# Side-chain changes in a minibinder against phosphatase PhoE

The target is the broad specificity phosphatase PhoE from the Terrabacteria group.

Target sequence: MTKFYFIRHGETDFTLADTKIYKNWGFNMLPLSNKGVEQIKATAKDKRLKSAKIIVTSPYGRAMHSAAIISKELGIDLVVETNLHEWVANIDYNYIPDDEAKENLKEFFKNDGEKSNDPKYNYETANSMKDRVYLVLEKYKNYGEVIIVCHGLLMERFLDVCEVSNGEIVEYILE

Starting binder: MKKLENNPKLSEEDLEYIERKVEKFLLEDLGVEEEEIEKAEDVRVFPIERGWPVVFRFRGHRYVLQIPKKR

Predicted complex (target, then binder):
């Protein structure tokens, strides 16, 4: 039996989000806000995490910032797993504007996470997200207790939960 | 423990197996007293190819227990 502590990153600092670098190319490099830092400092002190052996984090700035705070508190190593990235609005991985990404998200929910019949929409499916998370869990399933730092939509679709808060811990038990 | 909210296709045998696994987890891994088992809330099962993930809430915490299909 392996226990995974899924943690949604803290609140993101969006103060630079409408600048040329960070509204597009650099958006996923944005760090935690001051509130986000305090959220994760509180999360890191949760006694359930004391037996964790390793932190596995998404590559996005908000997730790595969260993981670093937890690593400092618990004194355990972290590793980056690119497969923990958030939902992808366009799987050819070209940049699309925020308003188009929001349209793709609406289409995703309309189809319950399945591929759209309209070829205009090329978003990542719910099954694609689940598959890449399973690949990560398989790598770490023998560690006993593992912290996973990642994202809201990814957690909701993988864990079948809704309304995941910043810094919230959801325990996933693999028998 | 509440029955499936969105999946009526589980047999009574499957339900009994799932309930035993959740009870075992609560008793043995969380150390819950037997009288506290009924306090698991919002219990849902989502049958998938890999088995039966059971989602529930207990004492303000959310859990996902991935149960393998019985062999």
């Amino acid at each position: 039996m392996t226990k995974f502590y899924f943690i949604r990153h803290g609140e993101t600092d969006f103060t630079l989000a409408d600048t040329k670098i960070y509204k597009n190319w650099g958006f996923n490099m944005l760090p935690l806000s001051n509130k986000g830092v305090e959220q994760i400092k509180a999360t890191a002190k949760d006694k359930r995490l004391k037996s964790a052996k390793i932190i596995v984090t998404s590559p996005y700035g908000r997730a790595m910032h969260s993981a670093a705070i937890i690593s400092k508190e618990l004194g355990i190593d972290l590793v980056v797993e690119t497969n923990l990235h958030e939902w992808v609005a366009n799987i050819d991985y070209n940049y699309i504007p925020d308003d188009e990404a929001k349209e793709n998200l609406k289409e995703f929910f309309k189809n319950d996470g399945e591929k759209s019949n309209d070829p205009k929409y090329n978003y990542e499916t719910a099954n694609s997200m689940k598959d890449r998370v399973y690949l990560v869990l398989e790598k770490y399933k023998n560690y006993g207790e593992v912290i996973i730092v990642c994202h809201g939509l990814l957690m909701e679709r993988f864990l079948d939960v809704c309304e995941v808060s910043n810094g919230e811990i959801v325990e996933y038990i693999l028998e | 423990m509440k029955k499936l909210e969105n999946n009526p296709k589980l047999s009574e045998e499957d339900l009994e197996y799932i309930e035993r696994k959740v009870e075992k987890f609560l008793l043995e891994d969380l150390g819950v007293e037997e009288e506290e088992i009924e306090k698991a809330e919002d219990v849902r099962v989502f049958p998938i190819e890999r088995g039966w993930p059971v989602v529930f809430r207990f004492r303000g915490h959310r859990y996902v227990l991935q149960i393998p299909k019985k062999r």

All structures and effects reported here come from computational prediction of the interface, not from measurement.

## The binder's second and third strands

The first design makes the change P53K in the binder's second strand. The starting binder cannot be placed reliably on the target, so Pro53 has no assignable contacts. Predicted binding is stronger, and this design becomes the template, the running best on which further changes are made. Lys53 lies against target Asp160, forms a salt bridge with it and hydrogen-bonds to the backbone of target Phe158. Charge pairing probably helps, and removing proline may also steady the strand.

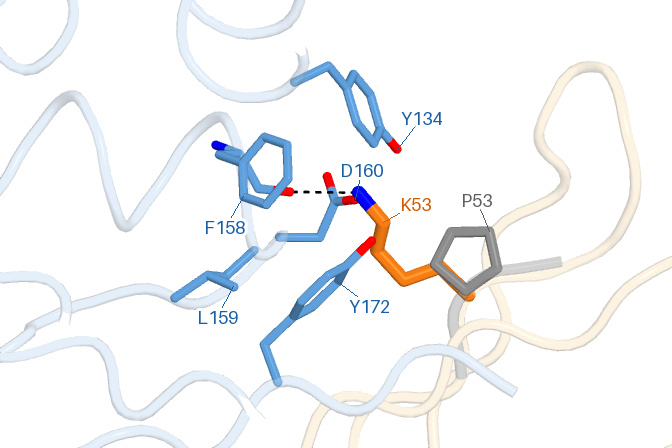
P53K near target Phe158 and Asp160, with the old side chain in gray, the new one in orange and target residues in blue. These views use one predicted model apiece and draw its polar contacts as dashes; a bond that most other predictions lack is treated as absent in the text.

Q66E alters a third-strand glutamine that hydrogen-bonds to target Tyr134 and Tyr172, touches Tyr172 and Leu174, and pairs with the backbone of Ile173. The design ranks better and is carried forward. Glu66 keeps these contacts and also rests against Tyr134, although binder Lys53 loses its salt bridge and binder Leu65 its contact with target Glu175. A carboxylate may accept stronger hydrogen bonds from the two tyrosines than an amide does.

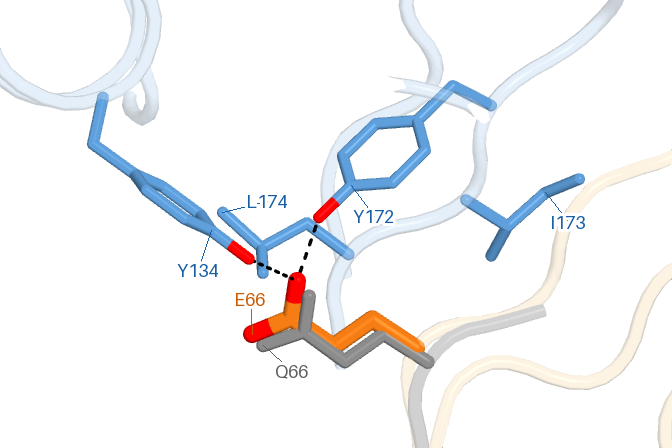
Q66E beside target Tyr134, Tyr172, Ile173 and Leu174.

## The helices and the strand contacts

N6E replaces an asparagine in the binder's first helix that has no lasting contact with the target. Predicted binding is essentially unchanged, and the template stays. Glu6 finds no partner either, which likely explains the result.

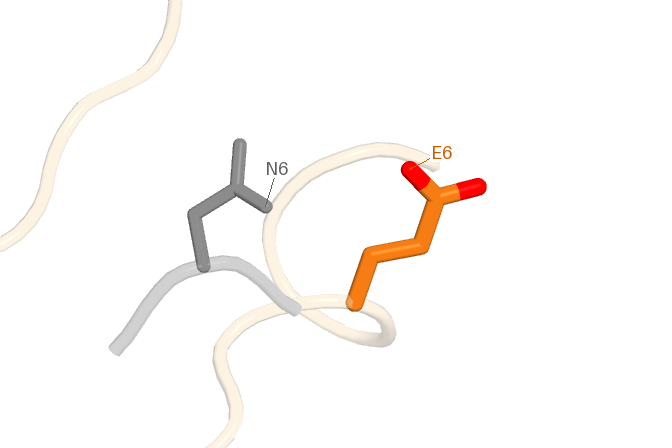
N6E, with the old binder overlaid on the new pose and no target residue near enough to draw.

E12K+V55I+L65M spans the binder's second helix and two strands. Glu12 makes no consistent target contact, Val55 only grazes target Leu159, Asp160 and Val161, and Leu65 rests on target Ile173. The predicted effect is positive, and all three changes enter the template. Ile55 sits against Asp160, Met65 reaches both Ile173 and target Glu175, and Lys12 remains unengaged. Binder Lys53 regains its salt bridge, and binder Tyr63 meets Ile173. Fuller packing is a plausible cause, but no single change can be credited.

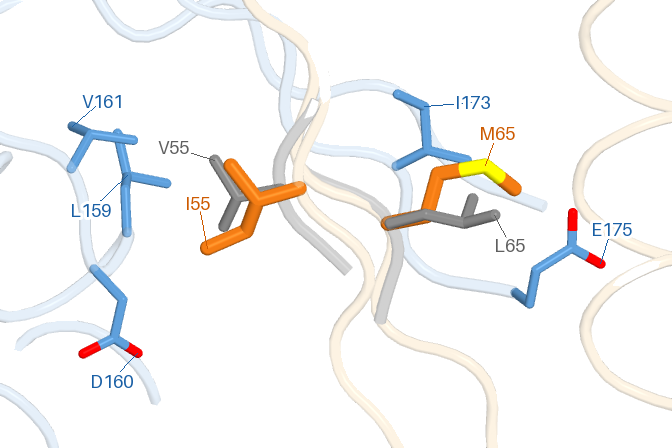
V55I and L65M with target Asp160, Ile173 and Glu175.

## The target's 161–164 loop and adjoining strand

I55T+R62K+V64A shortens three side chains on the binder's strands. Ile55 touches target Asp160, and Val64 touches target Leu159 and Tyr172. Arg62 lies on target Val161 and Val170, hydrogen-bonds to the backbones of Cys162 and Glu163, and forms a salt bridge with Glu168. The combination is predicted to weaken binding and is dropped. Most of these contacts survive, with Thr55 now touching Val161 in place of residue 62, but binder Arg44, Arg50 and Tyr63 each lose one. The smaller side chains may together loosen the fit.

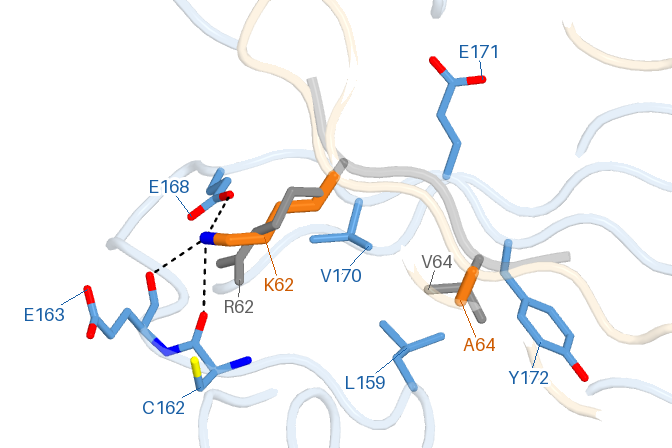
R62K and V64A among target Leu159, Cys162, Glu163, Glu168 and Tyr172.

R62F changes only the arginine that links this target loop to Glu168. The design ranks far worse. Phe62 still touches both target valines and keeps its backbone pairing with target Glu171, but the loop hydrogen bonds and salt bridge disappear. A rigid, bulky ring may fit poorly beside this acidic loop.

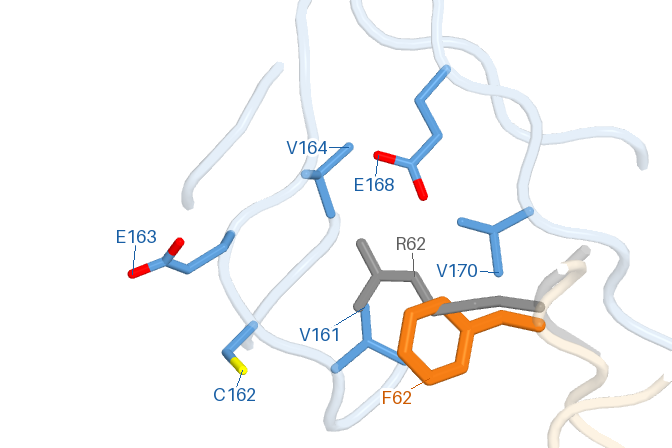
R62F beside target Val161, Glu163, Glu168 and Val170.

R62E reverses the charge of the same arginine, the salt-bridge partner of target Glu168. Predicted binding is much weaker. Glu62 loses the loop hydrogen bonds and the contact with target Val170, and its carboxylate sits close to Glu168, where repulsion is likely.

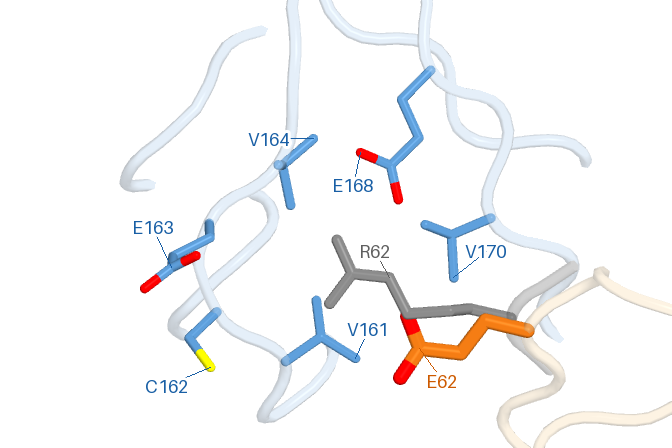
R62E beside target Val161, Glu163, Glu168 and Val170.

## Around target Tyr134 and Val170

E66F replaces the binder glutamate that hydrogen-bonds to target Tyr134 and Tyr172. The predicted effect is strongly negative. Phe66 retains backbone pairing and contact with target Leu174 but engages neither tyrosine, and binder Arg50 also leaves Tyr134. The ring cannot replace the carboxylate's hydrogen bonds, which probably accounts for much of the loss.

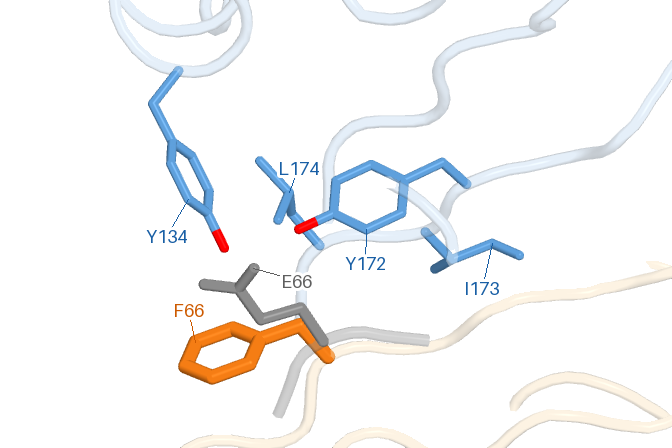
E66F with target Tyr134, Tyr172 and Leu174.

R50Q changes a binder loop arginine that rests on target Tyr134. This is predicted to impair binding. Gln50 has no persistent target contact, although binder Phe25 gains one with target Met1. Glutamine may be too short to reach the aromatic ring as arginine does.

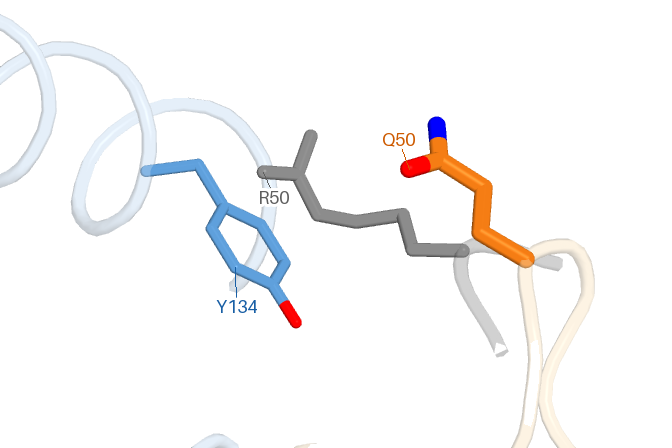
R50Q and target Tyr134.

R62V puts a small, branched residue in place of the arginine that contacts the target loop, Glu168 and Val170. The design ranks about level with the template and is not adopted. Val62 keeps only the Val170 contact and backbone pairing with target Glu171, while binder Phe25 gains contact with target Met1. Arginine's polar contacts therefore appear dispensable, suggesting that phenylalanine and glutamate suffer mainly from their own shape and charge.

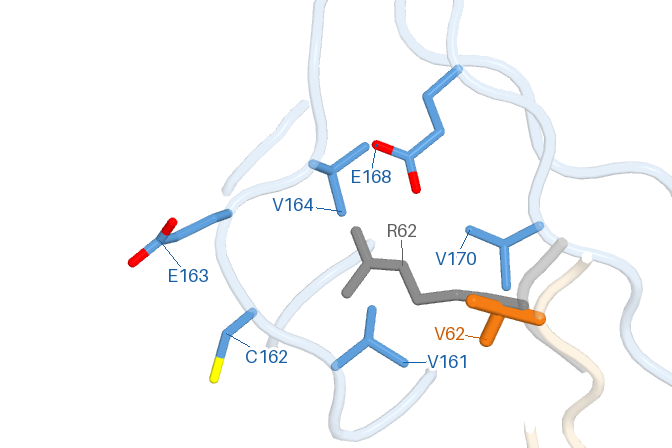
R62V beside target Val161, Glu168 and Val170.

## The binder's second helix and target Asp160

F25L+I55L+H61F changes three binder residues: Phe25 of the second helix touches target Ile173, Ile55 touches target Asp160, and His61 of the third strand touches target Arg48. Predicted binding is weaker. Each replacement keeps that partner, and Leu25 adds target Met1, but binder Arg62 loses target Val161 and binder Tyr63 loses Ile173. Altered packing may disturb these neighbors, though the three effects cannot be separated.

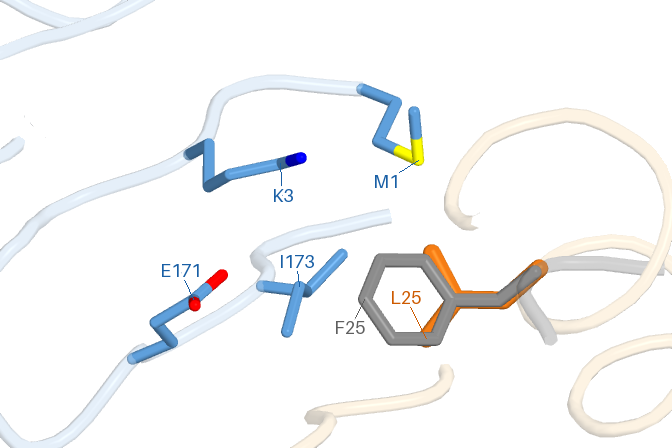
F25L with target Met1, Lys3, Glu171 and Ile173.

F25L+R44K+K53E combines the same helix change, over target Ile173, with two near target Asp160. Arg44, on the binder's first strand, hydrogen-bonds to the Asp160 backbone, while Lys53 pairs with its charge and bonds to the target Phe158 backbone. The design is predicted to impair binding severely. Leu25 again adds target Met1, Lys44 has no stable partner, and Glu53 loses the Phe158 bond and places a negative charge beside Asp160. Binder Phe46 and Glu66 each lose a contact too. Repulsion and lost hydrogen bonds are likely contributors, although neither is tested alone.

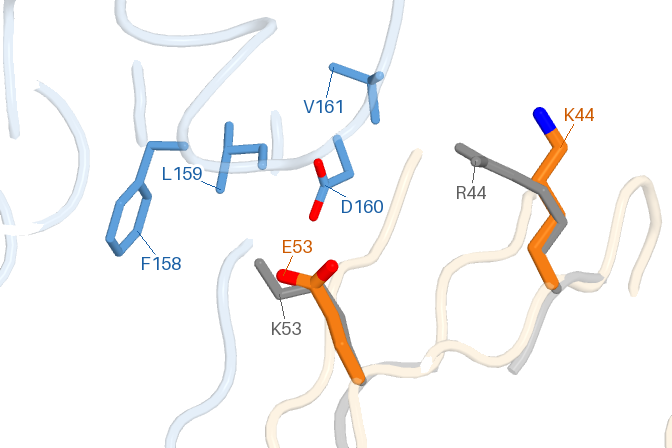
K53E and R44K around target Phe158, Leu159, Asp160 and Val161.

K21L replaces a lysine on the binder's second helix that forms a salt bridge with target Glu175. The predicted effect is roughly neutral, and the template stays. Leu21 has no regular target contact, so the bridge seems to contribute little.

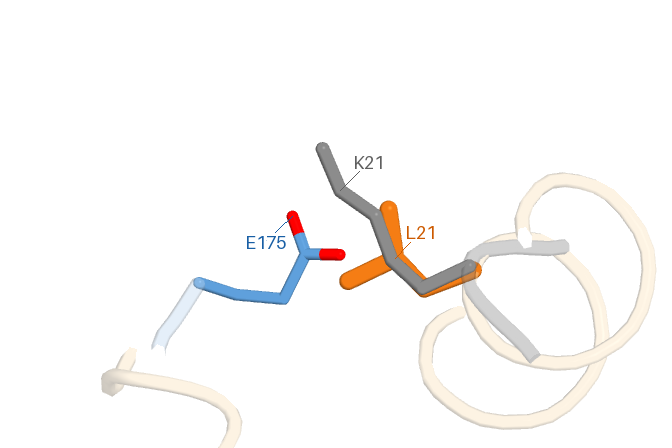
K21L and target Glu175.

K21R exchanges that same bridging lysine for another positive residue. The ranking hardly moves, and the change is not kept. Arg21 preserves the bridge and lies against target Glu175, while binder Met65 loses its contact there. Ion pairs at a possibly mobile chain end may simply be worth little.

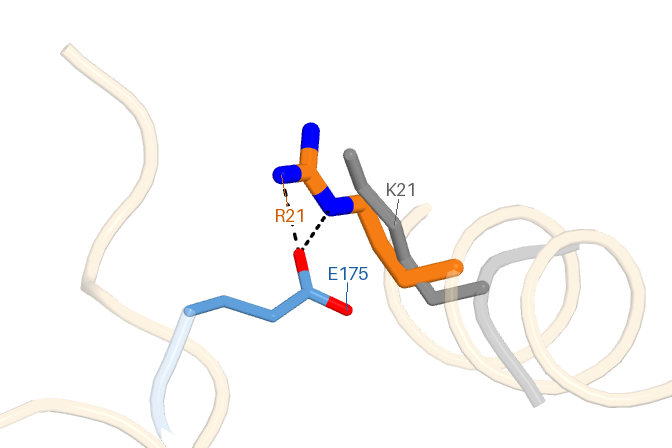
K21R and target Glu175.

F46I changes a phenylalanine on the binder's first strand that lies against target Asp160. It is predicted to strengthen binding and joins the template. Ile46 touches the same residue, while binder Lys53 keeps its salt bridge but no longer rests on Asp160. The contacts do not explain the gain, though isoleucine's preference for strands may contribute.

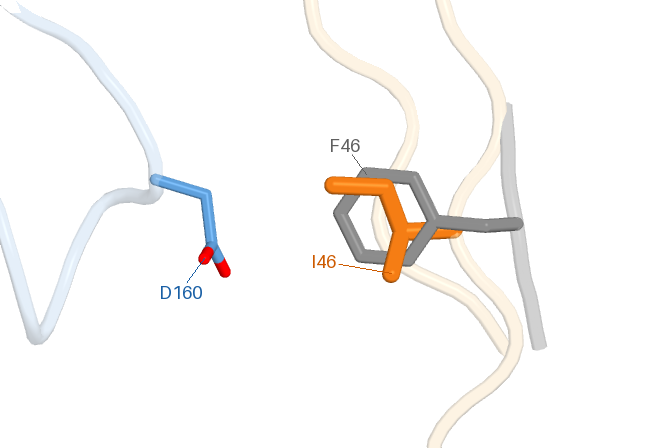
F46I and target Asp160.

## The binder's third strand and first helix

H61Y+Y63I+P68Y alters the third strand, where His61 touches target Arg48, Tyr63 covers target Glu171 and Ile173, and Pro68 meets target Glu175. This design ranks far worse than the template. Tyr61 retains Arg48, Ile63 only brushes its two partners, and Tyr68 shifts to target Leu174. Binder Phe25, Arg50 and Met65 each lose a contact. Poorer packing along the paired strands is a possible cause, but it cannot be assigned to one change.

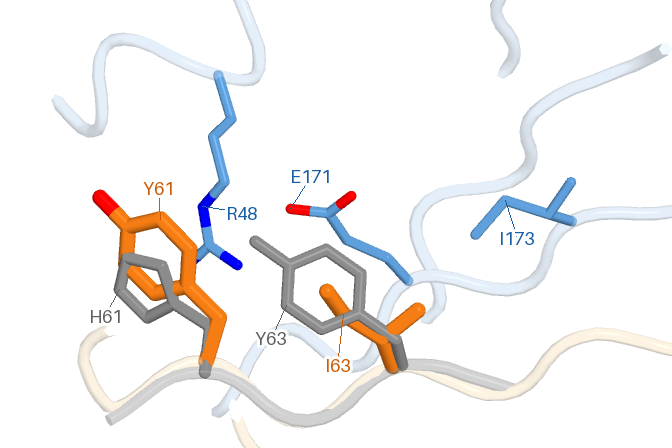
Y63I and H61Y with target Arg48, Glu171 and Ile173.

N6E is now made on the current template, where binder Asn6 still lacks a lasting target contact. Predicted binding is weaker this time, so the change is discarded. Glu6 again has no partner, and binder Phe25 loses contact with target Lys3. No direct contact explains why the result differs from the earlier neutral one.

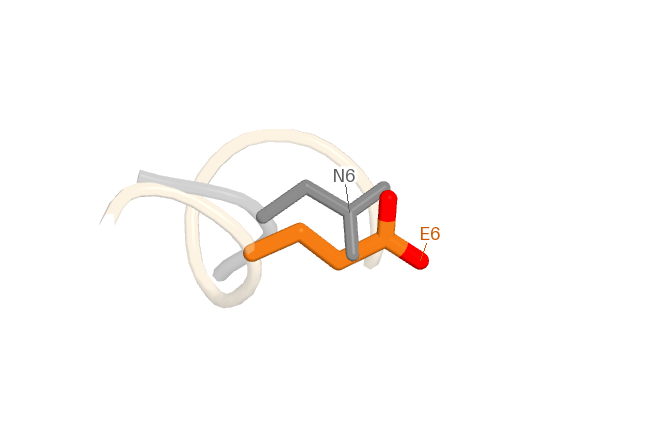
N6E, with no target residue close enough to show.

## The whole interface

The best design carries E12K+F46I+P53K+V55I+L65M+Q66E. It ranks far better than the starting binder, and its interface is predicted with confidence.

Final binder: MKKLENNPKLSKEDLEYIERKVEKFLLEDLGVEEEEIEKAEDVRVIPIERGWKVIFRFRGHRYVMEIPKKR

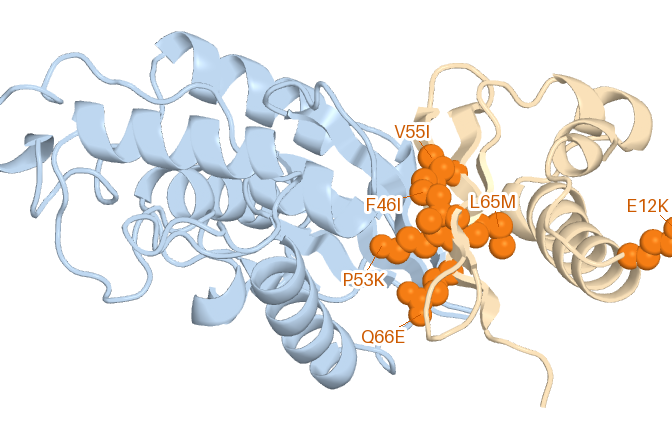
The final complex, with the target in pale blue, the binder in pale orange and side chains that differ from the start as orange spheres.

The predictions favor a binder strand that pairs through the backbones of residues 62, 64 and 66 with target Glu171, Ile173 and Glu175. Binder Tyr63, Val64, Met65 and Phe25 pack around this pairing, although they are only varied in combinations. Target Tyr134 and Tyr172 are best served by a hydrogen-bond acceptor at binder position 66, preferably glutamate, with binder Arg50 resting on Tyr134. Around target Asp160, the favored binder residues are a positive Lys53, a hydrogen-bonding Arg44 and the branched Ile46 and Ile55.

Binder position 62 accepts arginine or valine, and position 21 does not need its salt bridge. The predictions disfavor phenylalanine at 62 or 66, glutamine at 50 and a negative charge facing target Glu168. On the less direct evidence of combined changes, they also disfavor an acid beside target Asp160 and smaller side chains along the paired strands.